Nanobody variants against a Schizosaccharomyces pombe TNase-like domain

The target is the TNase-like domain of Staphylococcal nuclease domain-containing protein 1 from Schizosaccharomyces pombe.

Target sequence: RKLSVIIENVISGSRFRCFCPKENCYFMFACAGIRTPRTARNDQEKGEPFAEESLSLAKSLLQHDAQVEILSVDNNGCFLGDIYVNHDTNFALKLLSQGLAWCQGYASQSNVQYSQYHDTEAAAKEQKVGMWHD

Starting nanobody, numbered sequentially: EVQLVESGGGLVQPGGSLTLSCAASGFTFSRYIMAWYRQAPGKKRELVAYIMPRGSTGYMKSVKGRFTISRDNAKNSVYLQMNSLRAEDTAVYYCAAPIYRENADYWGQGTLVTVSS

All structures and binding outcomes here are computed predictions, not measurements.

1. The first variant makes P53Y+G55R+P98Y+N103Q in the binder's CDR2 and CDR3. The starting design has no reliable placement on the target, so the old residues have no assignable contacts. The variant's predicted binding underperforms the start, which remains the incumbent. Its placement is also uncertain, leaving the decline unexplained.

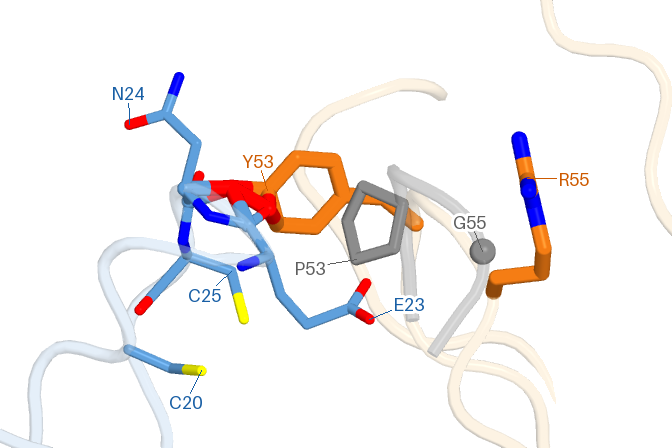
P53Y and G55R near target Cys20, Glu23, Asn24 and Cys25, with old side chains gray, new ones orange and target residues blue. In every panel, a dashed line is a polar contact in that particular model; only those that persist from model to model count as bonds in the text.

2. I33V+T57D+I99V changes a residue in each binder CDR, again without known contacts. Predicted binding verdict: about steady. The nanobody still finds no dependable position, and the replacements are dropped.

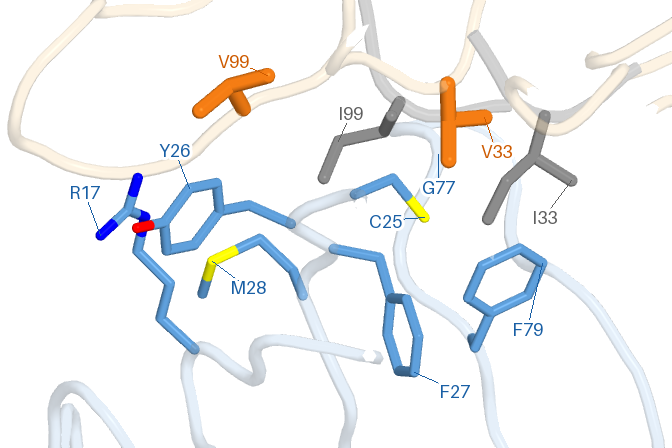
I33V and I99V with target residues including Phe27, Met28 and Phe79.

3. Y32H+R101E+E102D alters CDR1 and CDR3 residues whose contacts are likewise undefined. Modelled affinity increases greatly, and this variant becomes the incumbent. A credible pose emerges, yet none of the new residues touches the target consistently. The more negative CDR3 or an altered loop shape may help, but no single replacement can take the credit.

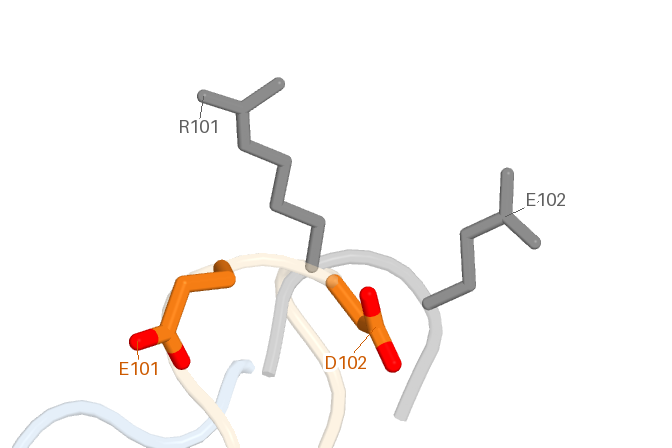
R101E and E102D, with no target residue close enough to be drawn.

4. Next is I33N+R54G+S56T+D105L. Binder Ile33 rests on target Phe27 and Phe79, Arg54 and Ser56 both hydrogen-bond to and lie against target Glu23, and Asp105 meets target Val73. The variant is predicted to gain affinity and is carried forward. In a shifted pose, Asn33 touches only target Phe79, Gly54 and Thr56 retain the bonds to Glu23, and Thr56 reaches target Leu3. Leu105 lies along target Asn75, Asn76 and Gly77. Removing a negative charge near target Asp74 may help, though that effect is not isolated.

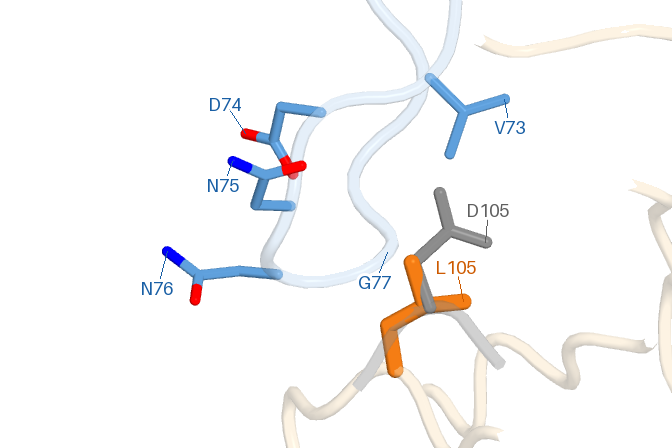
D105L beside target Val73 through Gly77.

5. N103G removes a CDR3 side chain that only grazes target Met28 and Asn76. The variant's computed binding outperforms the incumbent, which it replaces. Gly103 remains just as peripheral, but binder Arg45 gains a backbone hydrogen bond to target Asn75, while binder Tyr50 and Met52 settle onto target Val73 and Phe79, respectively. Some contacts disappear, including binder Pro98 with target Gly77. Glycine's flexibility may let the wider interface seat better.

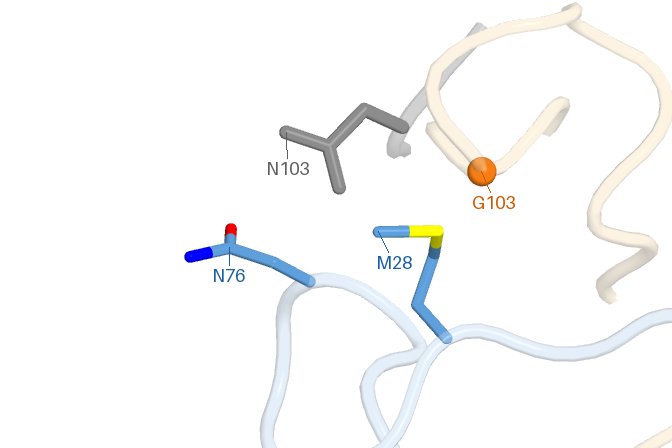
N103G near target Met28 and Asn76.

6. N33I restores the original CDR1 residue where Asn33 leans on target Phe79. Predicted binding verdict: worsened, so Asn33 stays. Ile33 reaches target Phe27 as well as Phe79, but the pose moves. The hydrogen bonds from binder Tyr37 to the target Asp74 backbone and from binder Arg45 to target Asn75 vanish, as does binder Leu47's contact with target Val73. Extra local packing seems to come at the expense of these framework contacts.

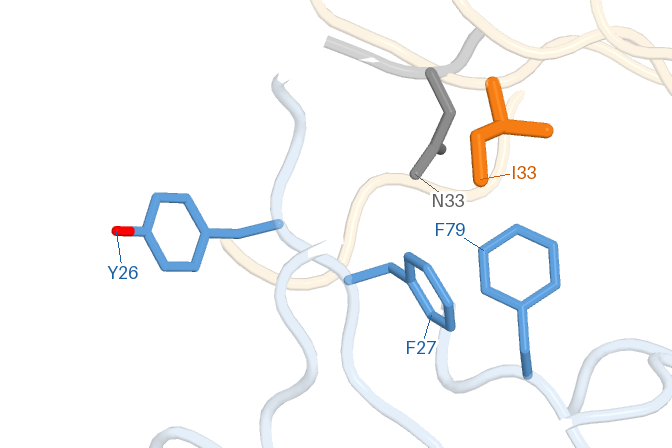
N33I with target Tyr26, Phe27 and Phe79.

7. T56Y replaces a CDR2 threonine that hydrogen-bonds to target Glu23. Expected affinity increases slightly, making this the incumbent. Tyr56 bonds to the backbone of target Arg1 and spreads across Arg1, Leu3 and Glu23. The ring's wider coverage probably just outweighs the bond it gives up.

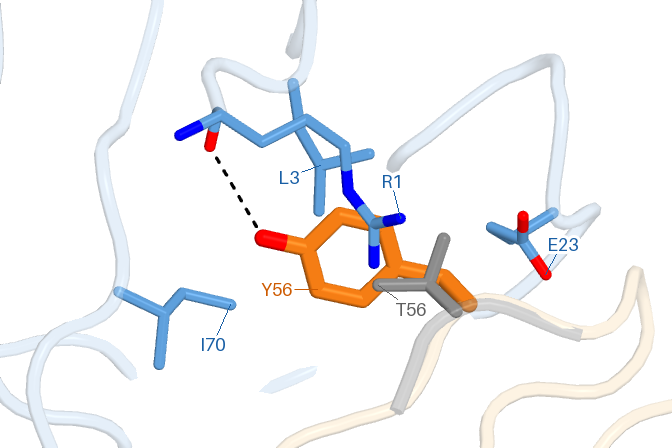
T56Y with target Arg1, Leu3, Glu23 and Ile70.

8. N33M puts a longer, nonpolar side chain where binder Asn33 meets target Phe79. The variant is predicted to lose a great deal of affinity and is set aside. Met33 still touches Phe79, but the same framework contacts disappear as with isoleucine. A bulkier hydrophobic residue here apparently disturbs how the framework sits.

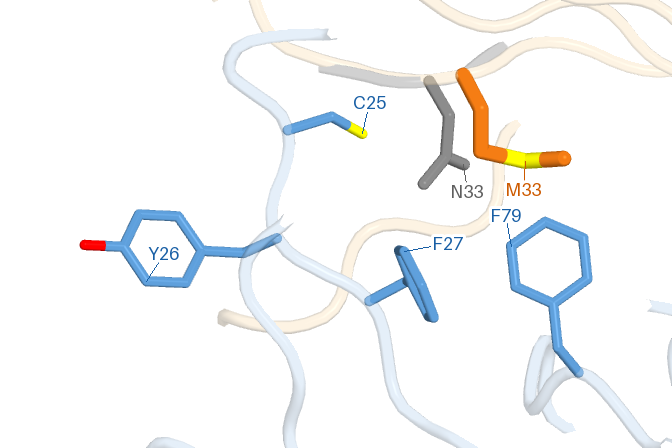
N33M with target Cys25, Tyr26, Phe27 and Phe79.

9. G103N returns asparagine to the binder position that skims target Met28 and Asn76. Its modelled binding underperforms the incumbent, and Gly103 is retained. Asn103 only brushes Asn76. Although binder Tyr100 gains a hydrogen bond to target Arg17, the same framework contacts are lost again, supporting an indirect role for glycine.

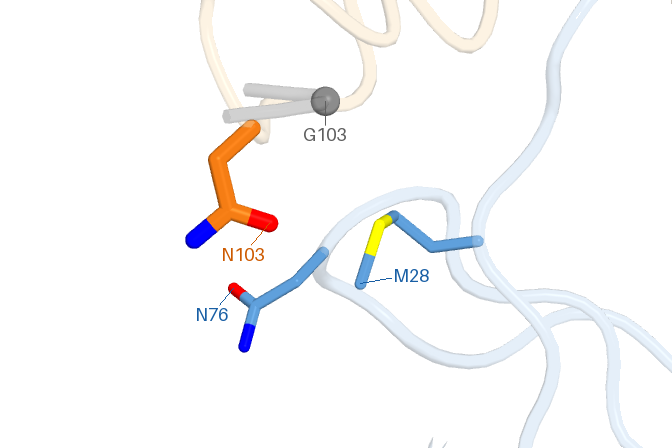
G103N near target Met28 and Asn76.

10. Y56S+D102E+L105A changes binder Tyr56, which covers target Arg1, Leu3 and Glu23; Asp102, which grazes target Met28; and Leu105, which rests on target Asn76 and Gly77. Computed binding verdict: much worsened, and the incumbent stands. Ser56 hydrogen-bonds to Glu23 without the ring's packing, Glu102 makes no lasting contact, and Ala105 reaches only Asn76. Binder Arg45 also loses its bond to target Asn75. Shrinking positions 56 and 105 together plausibly leaves too little surface in contact, though Glu102 may contribute.

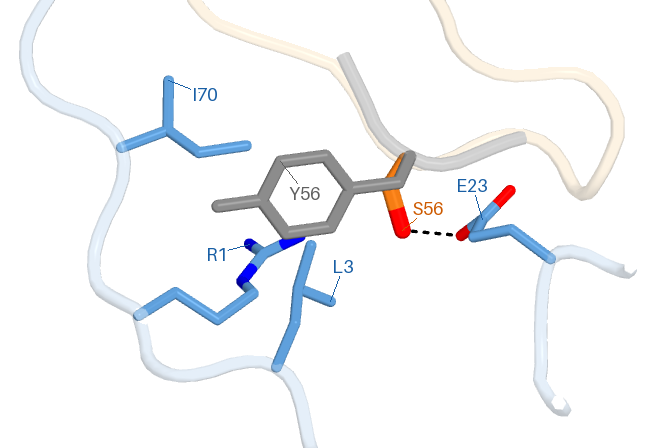
Y56S with target Arg1, Leu3, Glu23 and Ile70.

11. G54T adds a branched side chain to a CDR2 glycine whose backbone bonds to target Glu23. Predicted affinity decreases relative to the incumbent, so Gly54 stays. Thr54 keeps that bond and adds side-chain bonding and packing with Glu23. However, binder Gly55 loses its bond to Glu23, Tyr56 lifts off that residue, and binder Met52 leaves target Cys25. Threonine may distort the turn that positions its neighbours.

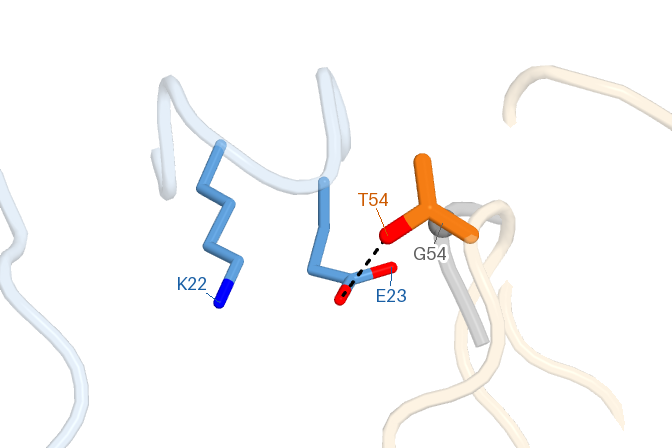
G54T beside target Lys22 and Glu23.

12. N33M+P53V+G54H+L105Q replaces binder Asn33 at target Phe79, Pro53 at target Cys25, Gly54 at target Glu23, and Leu105 at target Asn76 and Gly77. The variant is expected to lose affinity and is not kept. Met33, Val53 and His54 retain their partners, the latter two adding contact with Glu23, while Gln105 trades Gly77 for a bond to the target Asn75 backbone. Binder Arg45 and Tyr56 lose their hydrogen bonds, which may explain the decline. It is milder than with N33M alone, suggesting some compensation from the other replacements.

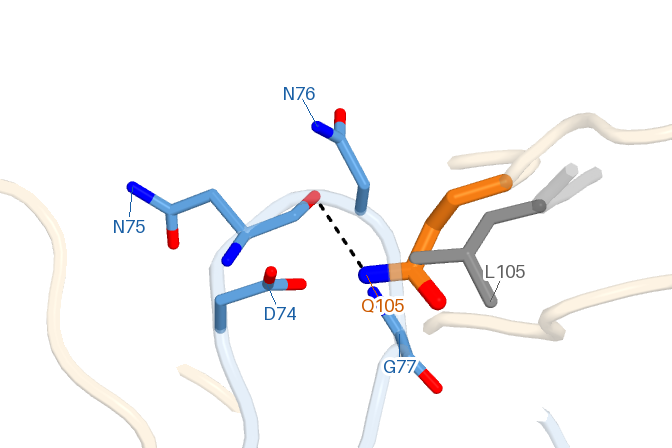
L105Q beside target Asp74 through Gly77.

13. P53K exchanges the CDR2 proline lying against target Cys25 for a long, charged residue. Its predicted binding falls far short of the incumbent, which stays. The variant cannot be placed reliably, so there are no new contacts to interpret. Lysine may fit this snug site poorly, or the loop may need proline's rigidity.

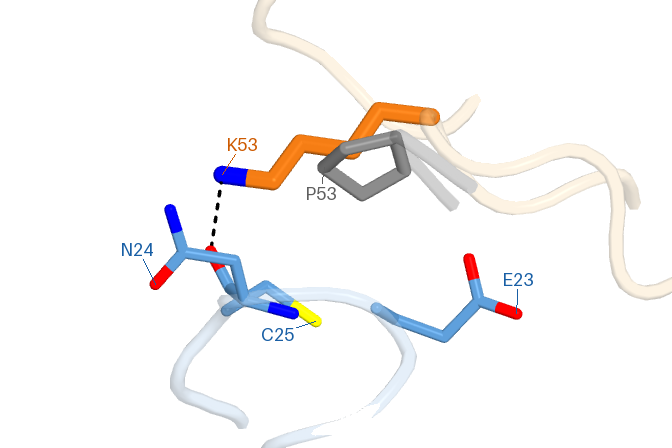
P53K near target Glu23, Asn24 and Cys25.

14. Y56S, now alone, removes the binder ring that spans target Arg1, Leu3 and Glu23. Modelled binding verdict: worsened, and Tyr56 is retained. Ser56 hydrogen-bonds to Arg1 and Glu23, but the packing is gone, and binder Met52 parts from target Cys25. Polar bonds alone do not appear to replace the aromatic surface.

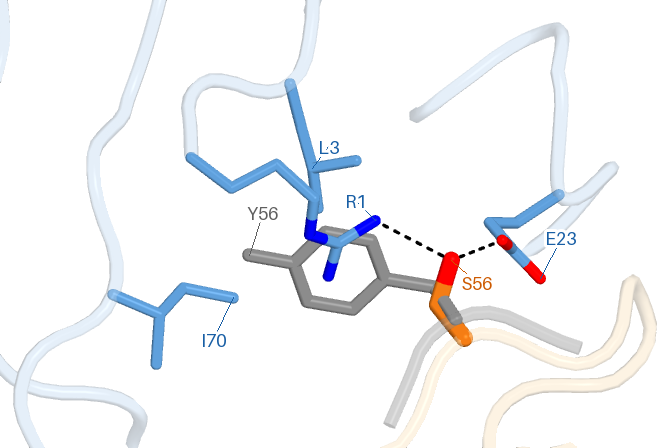
Y56S among target Arg1, Leu3, Glu23 and Ile70.

15. N33I+G54R+Y56S+E101R restores starting residues. Binder Asn33 touches target Phe79, Gly54 bonds to target Glu23, Tyr56 covers target Arg1, Leu3 and Glu23, and Glu101 has no persistent partner. Computed affinity decreases sharply, and the incumbent holds. Ile33 adds target Phe27, Arg54 adds target Lys22 and Asn24, and Ser56 keeps only Glu23. Arg101 comes close to target Arg17, and the pose shifts, losing the same framework contacts as with N33I alone. Charge repulsion probably compounds the costs already seen at positions 33 and 56.

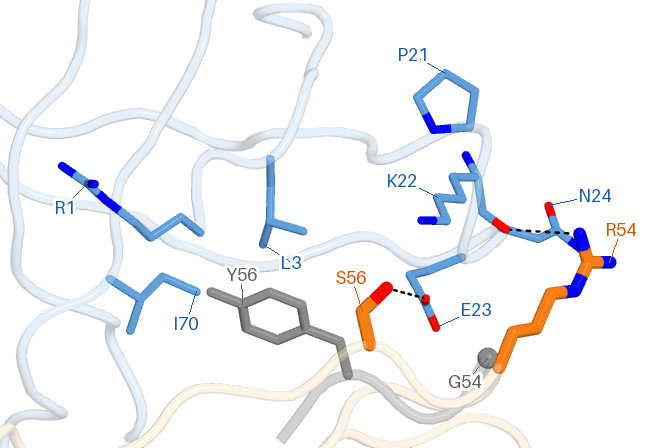
Y56S and G54R with target residues including Arg1, Leu3, Lys22, Glu23 and Asn24.

The best design is variant 7, which carries Y32H+I33N+R54G+S56Y+R101E+E102D+N103G+D105L. It has a confidently modelled interface and is predicted to bind far better than the start.

Final sequence: EVQLVESGGGLVQPGGSLTLSCAASGFTFSRHNMAWYRQAPGKKRELVAYIMPGGYTGYMKSVKGRFTISRDNAKNSVYLQMNSLRAEDTAVYYCAAPIYEDGALYWGQGTLVTVSS

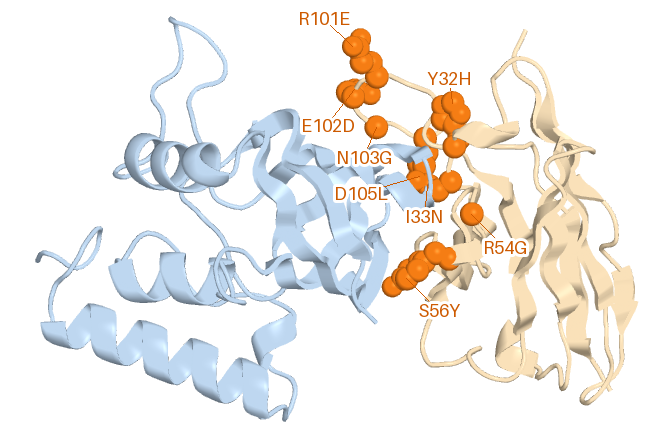
The final complex, with the target pale blue, the binder pale orange and side chains that differ from the start as orange spheres.

The predictions favor an interface carried by CDR2 and the framework. Binder Tyr50 and Met52 supply hydrophobic surface for target Leu3, Cys25, Phe27, Ile70, Val73 and Phe79. Pro53 rests on target Cys25, Gly54 and Gly55 offer backbone bonds to target Glu23, and Tyr56 and Thr57 hold target Arg1. Framework Tyr37, Arg45 and Leu47 engage target Val73 through Asn75.

Among the binder residues tried, they favor compact, polar asparagine at 33, proline at 53, glycine at 54 and 103, and aromatic tyrosine at 56. Leucine at 105 and an acidic residue at 101 also look preferable, although neither is tested alone. They disfavor bulky hydrophobic residues at 33, lysine at 53, serine at 56 and, probably, positive charge near target Arg17. Added local contact tends to lower predicted affinity when it disrupts the CDR2 turn or the framework's hold on the target.